The starting design was a nanobody against the DUF6984 domain-containing protein of Segatella oulorum. All structures and changes in binding were predicted by computation, and none was checked by measurement.

Target sequence: MRSNRKLFKGEIDLIEYLAAEAGYPLHKGWNETIRAYPITKDRIGTIALLINGDKVNLQQESFDIASCKFIDEDNVEVVAYLLVDMNKILCELDLWKVDDSPIIKIPSKEYFNKVPLIE

Starting nanobody: QVQLVETGGGLVQTGGSLRLSCKASGRTSRIRDMGWFRQAPGKERDFVAKIIVALGSTTYADSVKGRFTISRDNASNMVYLLMNNLKPEDTAVYYCAAALRGTGIFSEDSPDVYWGQGTQVTVSS

Computed backbone of the complex, before any changes:
């Protein structure tokens, strides 16, 4: 497991896009107190969202609130999901590139497309 | 935990059609793709078709391409396999499968794939 870090710009853009899709309010400066904890091995991948130095909770149940897609630089689709915990607190940004190859780059937010959640 | 239940198997003549159904239940929000595999007696379980749930895109084994169609009902975690122009070599037990998005940070033993019990398809000459 990797140590936590600040969010990348692309991750911030994804979270803002997905939160807006979900109607989930983000306070001004929301990303200043949230740290990314990498879940997957690649530089860009699934991350846990940790508030104020909290540790990852291995037993925490989480729920999708929105999803979107983008096309990576190699023309392969990536699906992104934003998740909250039982208390409706952001806890995970989940990225899946559909051929399971490493994600190369999260593009500018104008290239994100809404994907309806599965019920 | 996800449960998968297949229905729609049976006996059909060469050239005929069947539609298999698979219902997923339980904690289904993490399903990333669903699909079908088949196993003839004495053979390994072979891929047939899959659908990426979020995208709707599909993939088929070469042996069924153009004859089989996988589809999904958006409202209900139901996946279908429409099998047209059936041949005796399509005779097998057909299994529904679902792959889940990983939860590796929360568990080292996260399962990748769930399987149904299977439904028999028999194609007579």

Numbering runs sequentially along each chain. In CDR1, Arg27, Arg30 and Arg32 reached the target's Glu61, Ser62 and Asp100, respectively. CDR2 laid nonpolar side chains against the target's Val79, Trp96, Val98 and Ile118. In CDR3, Arg101 paired with the target's Asp64 and Asp94, while Ile105 and Phe106 rested near its Val56.

## Step 1: position 105

Ile105 to Gly removed a CDR3 side chain that had packed against the target's Ile39, Ala48 and Val56. Predicted affinity rose, making this the running best. The pose shifted, Gly105 only grazed the target's Asp100, and the binder's Phe106 left target residues Val56 and Leu58. Losing isoleucine may have let the loop settle more comfortably.

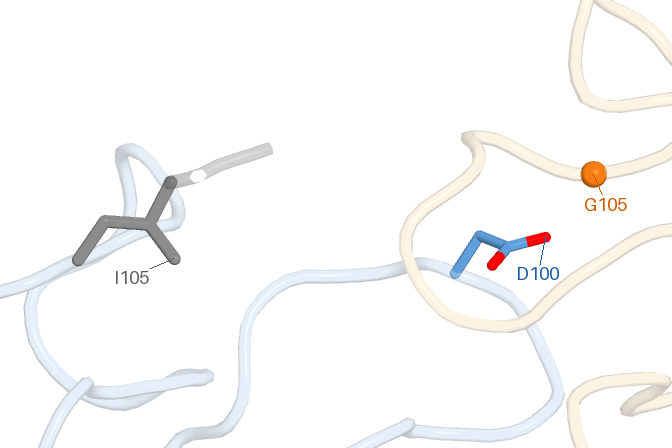
Ile105 to Gly near the target's Asp100, old binder laid onto the new pose, with old side chains gray, new ones orange and target residues blue. Each close-up shows one of several predicted models, with close polar atoms joined by dashes; the discussion ignores those that don't recur across predictions.

## Step 2: positions 30, 55 and 104

This step combined Arg30 to Ser, Leu55 to Glu and Gly104 to Ser. On the target, Arg30 had hydrogen-bonded to Ser62, Leu55 had packed against Lys69, Glu77 and Val79, and Gly104 had brushed Asp100. Predicted affinity fell sharply, and no reliable pose emerged. Placing glutamate beside the target's Glu77 was one plausible cause.

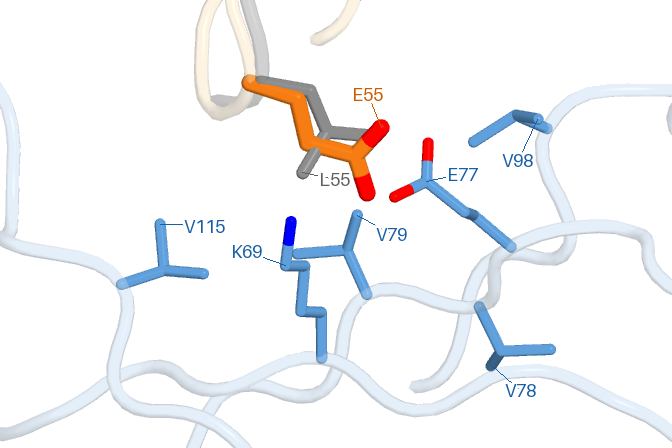
Leu55 to Glu, laid onto the earlier pose, near target Lys69, Glu77 and Val79.

## Step 3: positions 32 and 108

Arg32 to Lys came with Glu108 to Pro. Arg32 had lain against the target's Trp96 and paired with its Asp100, while Glu108, in CDR3, had no lasting contact. Predicted affinity held level, and neither change was kept. Lysine preserved both interactions, probably because it also offers a long chain with a positive tip. Pro108 stayed clear of the target.

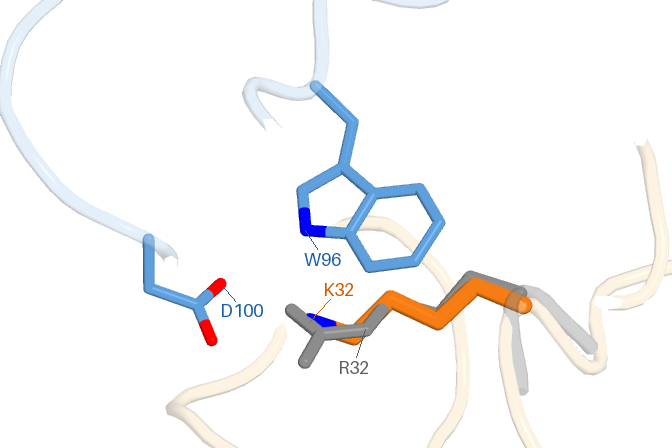
Arg32 to Lys beside target Trp96 and Asp100.

## Step 4: positions 33 and 105

Asp33 to Ser altered a CDR1 residue resting on the target's Trp96, and Gly105 to Asn one that skimmed its Asp100. With predicted affinity about the same, the running best stood. Ser33 still touched Trp96, and Asn105 made a backbone hydrogen bond to Asp100. In the shifted pose, Arg30 gained a salt bridge to target Asp94 while Arg32 lost its own to Asp100, so gains and losses may have balanced.

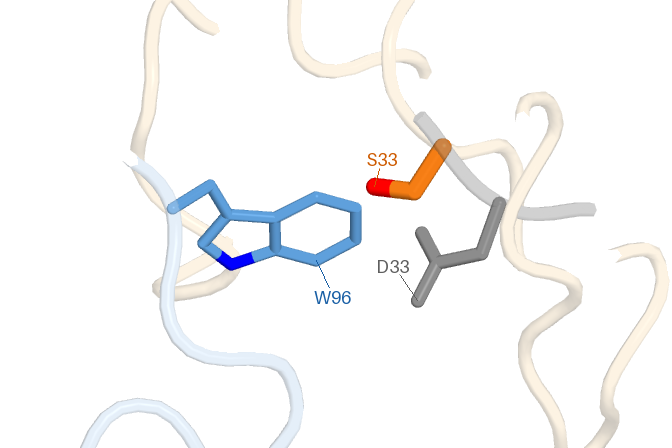
Asp33 to Ser against target Trp96.

## Step 5: positions 32, 33 and 99

The changes were Arg32 to Lys, Asp33 to Glu and Ala99 to Arg. Both CDR1 residues had touched the target's Trp96, with Arg32 also bridging to its Asp100; Ala99, in CDR3, had no steady partner. Predicted affinity rose, and all three were carried forward. Lys32 and Glu33 stayed on Trp96, while Arg99 took over the salt bridge to Asp100. That pairing may have helped, though it was not tested alone.

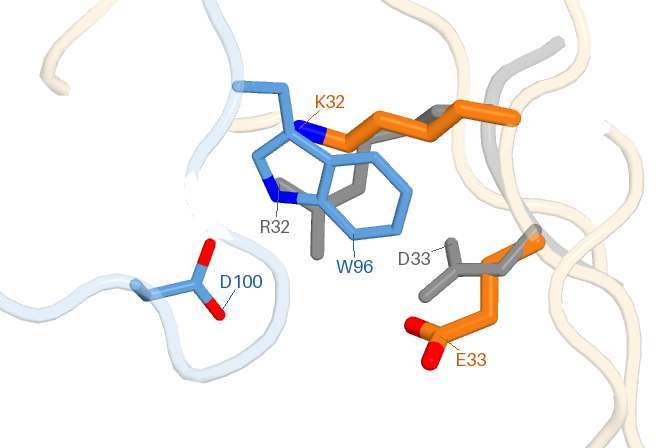
Arg32 to Lys and Asp33 to Glu beside target Trp96 and Asp100.

## Step 6: positions 52 and 99

Ile52 to Arg was paired with Arg99 to Tyr. Ile52 had packed on the target's Trp96 and Val98, and Arg99 had bridged to its Asp100. A steep fall in predicted affinity followed, with no dependable pose. Either adding charge to a nonpolar patch or removing the aspartate's partner could have been responsible.

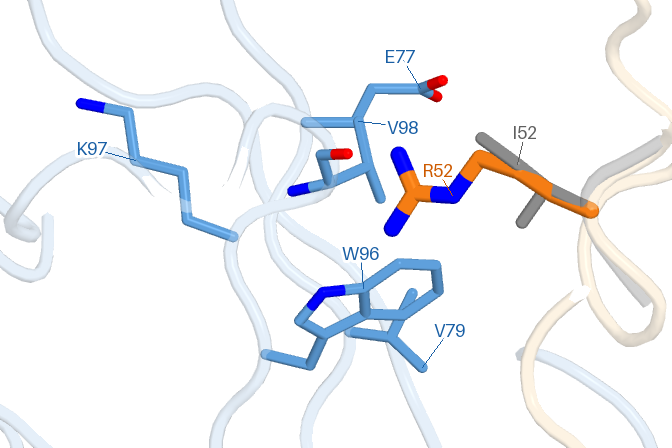
Ile52 to Arg, laid onto the earlier pose, near target Val79, Trp96 and Val98.

## Step 7: positions 55 and 102

Leu55 to Gly removed the side chain lying on the target's Lys69, Glu77 and Val79. Gly102 to Asn added one at a CDR3 position without steady contacts. Predicted affinity fell heavily. In the shifted pose, Asn102 met the target's Trp96 and hydrogen-bonded to its Leu95 backbone, but Gly55 merely brushed its Val115 and Ala54 left its Val79. The lost CDR2 packing may have outweighed the new bond.

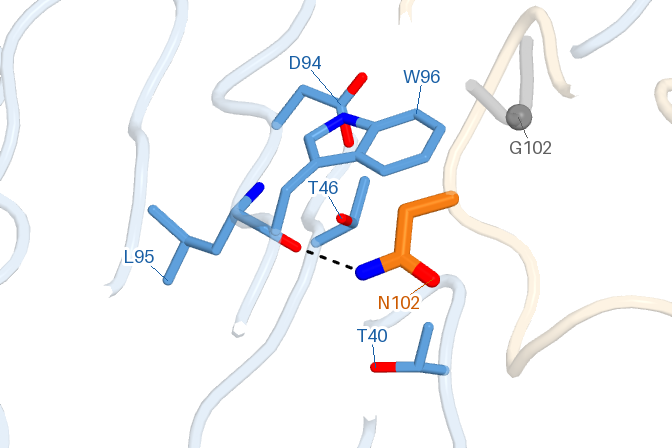
Gly102 to Asn near target Asp94, Leu95 and Trp96.

## Step 8: positions 54 and 101

Next came Ala54 to Thr and Arg101 to Tyr. On the target, Ala54 had touched Val79, while Arg101 had lain on Tyr81 and paired with Asp64 and Asp94. Predicted affinity fell far below the running best, and the pose was uncertain. Tyrosine could not replace the positive charge between the aspartates, and threonine may have crowded Val79.

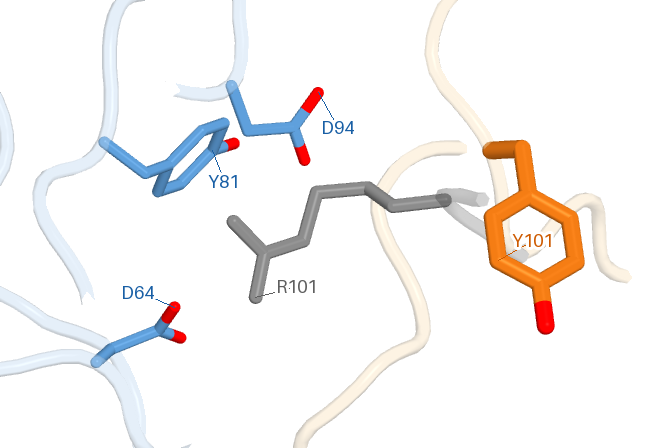
Arg101 to Tyr, laid onto the earlier pose, near target Asp64, Tyr81 and Asp94.

## Step 9: positions 32, 52 and 104

Lys32 to Ala, Ile52 to Ser and Gly104 to Leu were made together. Lys32 and Ile52 had covered the target's Trp96, with Ile52 also on its Val98; Gly104 had no regular contact. The fall in predicted affinity was large, and no trustworthy pose was found. The shorter side chains probably left the tryptophan exposed, though leucine may also have disturbed CDR3.

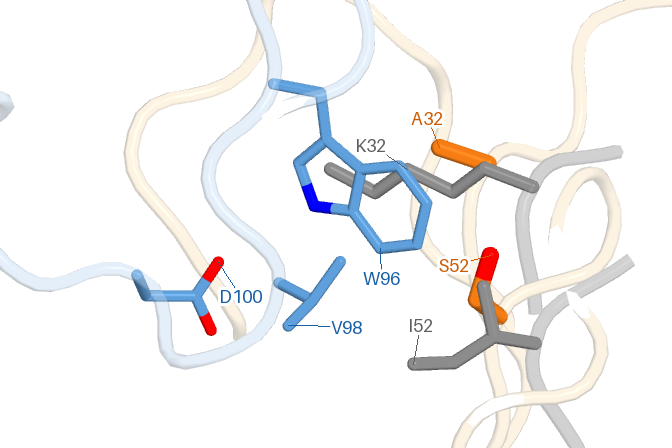
Ile52 to Ser and Lys32 to Ala near target Trp96, Val98 and Asp100.

## Step 10: positions 30, 99 and 104

This variant carried Arg30 to Asp, Arg99 to Gln and Gly104 to Val. Arg30 had hydrogen-bonded to the target's Ser62, Arg99 had paired with its Asp100, and Gly104 had no steady partner. Predicted affinity fell sharply, leaving no credible pose. Removing two positive charges and adding a negative one likely suited this acidic surface poorly.

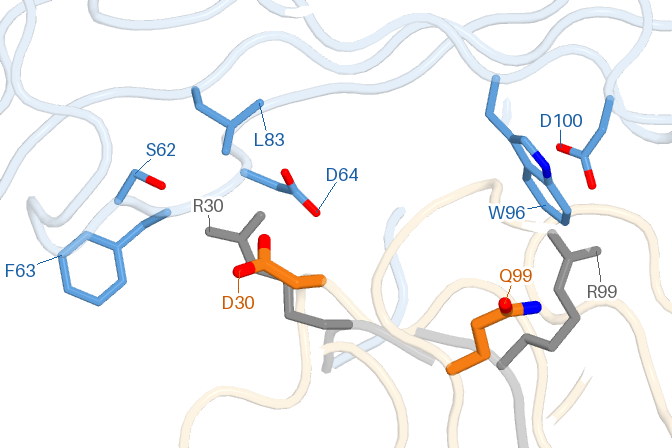
Arg30 to Asp and Arg99 to Gln near target Ser62, Asp64 and Asp100.

## Step 11: positions 32, 52 and 99

The changes were Lys32 to Arg, Ile52 to Val and Arg99 to Lys. On the target, Lys32 had touched Trp96, Ile52 both Trp96 and Val98, and Arg99 had bridged to Asp100. Predicted affinity fell. Lys99 kept that bridge, but Val52 reached only Val98. As the pose shifted, Arg32 took the target's Asp64, Tyr81 and Asp94, which Arg101 lost, so the new arginine may simply have displaced another.

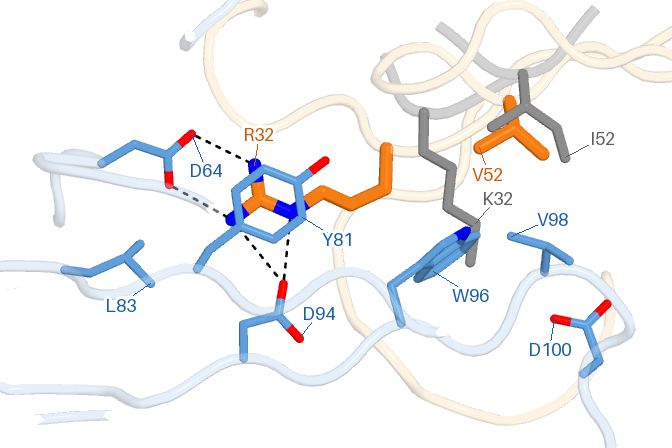
Lys32 to Arg and Ile52 to Val near target Asp64, Asp94, Trp96 and Val98.

## Step 12: position 30

Arg30 to Ile replaced the residue hydrogen-bonded to the target's Ser62. This lone change made predicted affinity fall. Ile30 found no steady contact, the pose shifted, and Arg101 lost the target's Asp64, Tyr81 and Asp94. Arginine's long polar reach, which isoleucine lacks, probably helped anchor the binder.

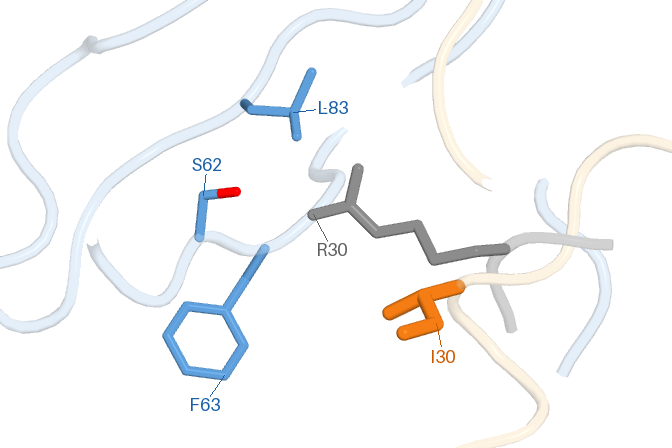
Arg30 to Ile near target Ser62, Phe63 and Leu83.

## Step 13: positions 34 and 104

Met34 to Val in CDR1 accompanied Gly104 to Ala in CDR3, where neither residue had steadily touched the target. Predicted affinity rose, giving a new running best. Neither replacement made steady contact either, but the pose shifted. Arg30 gained the target's Leu83 and Glu92, while Arg101 left its Asp64 and Tyr81 and lay by its Ile39, Thr46 and Glu92. The benefit was probably indirect, perhaps through loop shape.

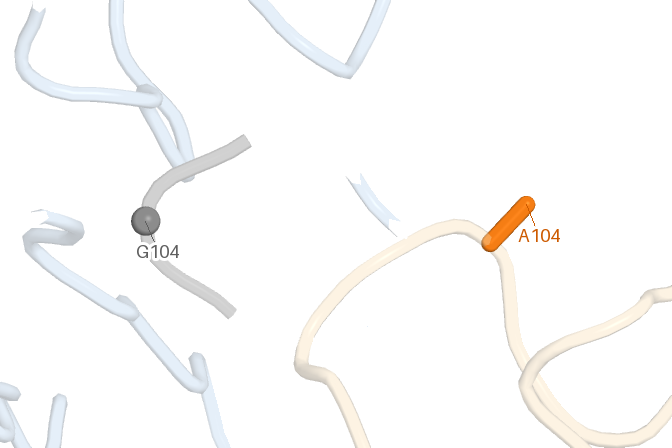
Gly104 to Ala, old binder laid onto the new pose, with no target residue close enough to draw.

## Step 14: positions 99, 101 and 102

CDR3 received Arg99 to Met, Arg101 to Gln and Gly102 to Asp. The arginines had paired with the target's Asp100 and Glu92, respectively, and the Gly102 backbone had hydrogen-bonded to its Thr46 and Asp94. Predicted affinity fell steeply, with no convincing pose. Lost salt bridges and repulsion from the new aspartate were both likely contributors.

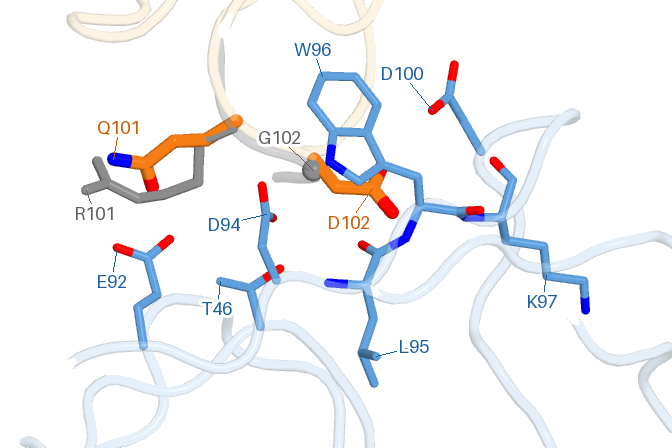
Arg101 to Gln and Gly102 to Asp, laid onto the earlier pose, near target Thr46, Glu92 and Asp94.

## Step 15: positions 55 and 103

Leu55 to Ile was combined with Thr103 to Ala. Leu55 had rested on the target's Glu77 and Val79, and Thr103 on its Thr40. The result was a large fall in predicted affinity. Ile55 kept only Glu77, Ala103 lost contact, and the binder's Arg30 and Lys32 lost salt bridges to target Asp94 and Asp64. Side-chain shape seemed to matter at one or both positions.

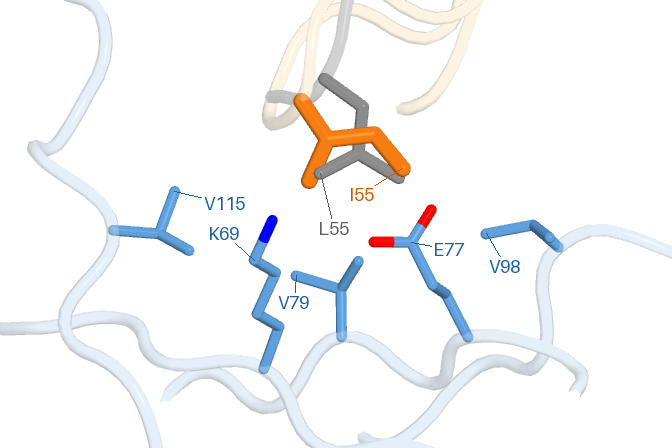
Leu55 to Ile near target Lys69, Glu77 and Val79.

## Step 16: positions 30 and 102

Arg30 to Gln came with Gly102 to His. On the target, Arg30 had engaged Ser62, Leu83, Glu92 and Asp94, and Gly102 had bonded to Thr46 and Asp94. Predicted affinity fell a long way. Gln30 held no steady contact, and His102 packed on the target's Trp96 without glycine's backbone bonds. Glutamine lacked the charge for salt bridges, and histidine may have been too bulky.

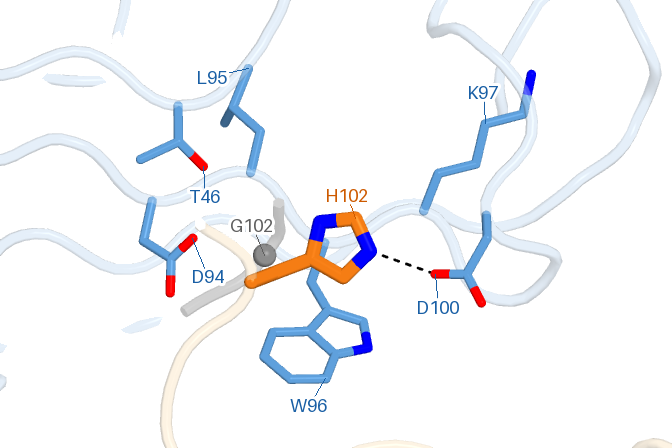
Gly102 to His near target Thr46, Asp94 and Trp96.

## What the predictions favored

The best design overall came from step 13, with a confidently modelled interface and predicted affinity far above the start. It carried Arg32 to Lys, Asp33 to Glu, Met34 to Val, Ala99 to Arg, Gly104 to Ala and Ile105 to Gly.

Final nanobody: QVQLVETGGGLVQTGGSLRLSCKASGRTSRIKEVGWFRQAPGKERDFVAKIIVALGSTTYADSVKGRFTISRDNASNMVYLLMNNLKPEDTAVYYCAARLRGTAGFSEDSPDVYWGQGTQVTVSS

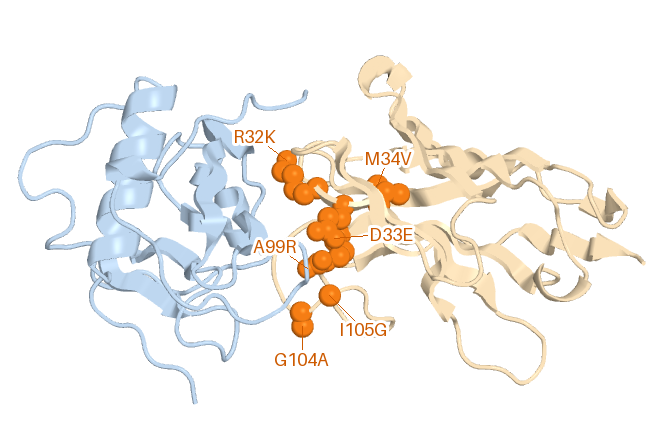
The final complex, target pale blue and binder pale orange, with side chains that differ from the start as orange spheres.

The predictions favored long, positive side chains facing the target's acids: Arg27 at Glu61, Arg30 at Glu92 and Asp94, Lys32 at Asp64, Lys50 and Arg99 at Asp100, and Arg101 at Glu92. They also favored keeping the target's Trp96 covered and nonpolar CDR2 residues on its Val79, Val98 and Ile118, notably Ile52 and Leu55. In CDR3, the preferred arrangement had glycine at 102, threonine at 103 and small residues at 104 and 105.

Changes to avoid included removing the arginines at 30, 99 or 101, shrinking or charging the CDR2 patch, replacing Leu55 even with isoleucine, and enlarging Gly102. Of these, only the loss of Arg30 was tested alone, so the other warnings rested on combined changes.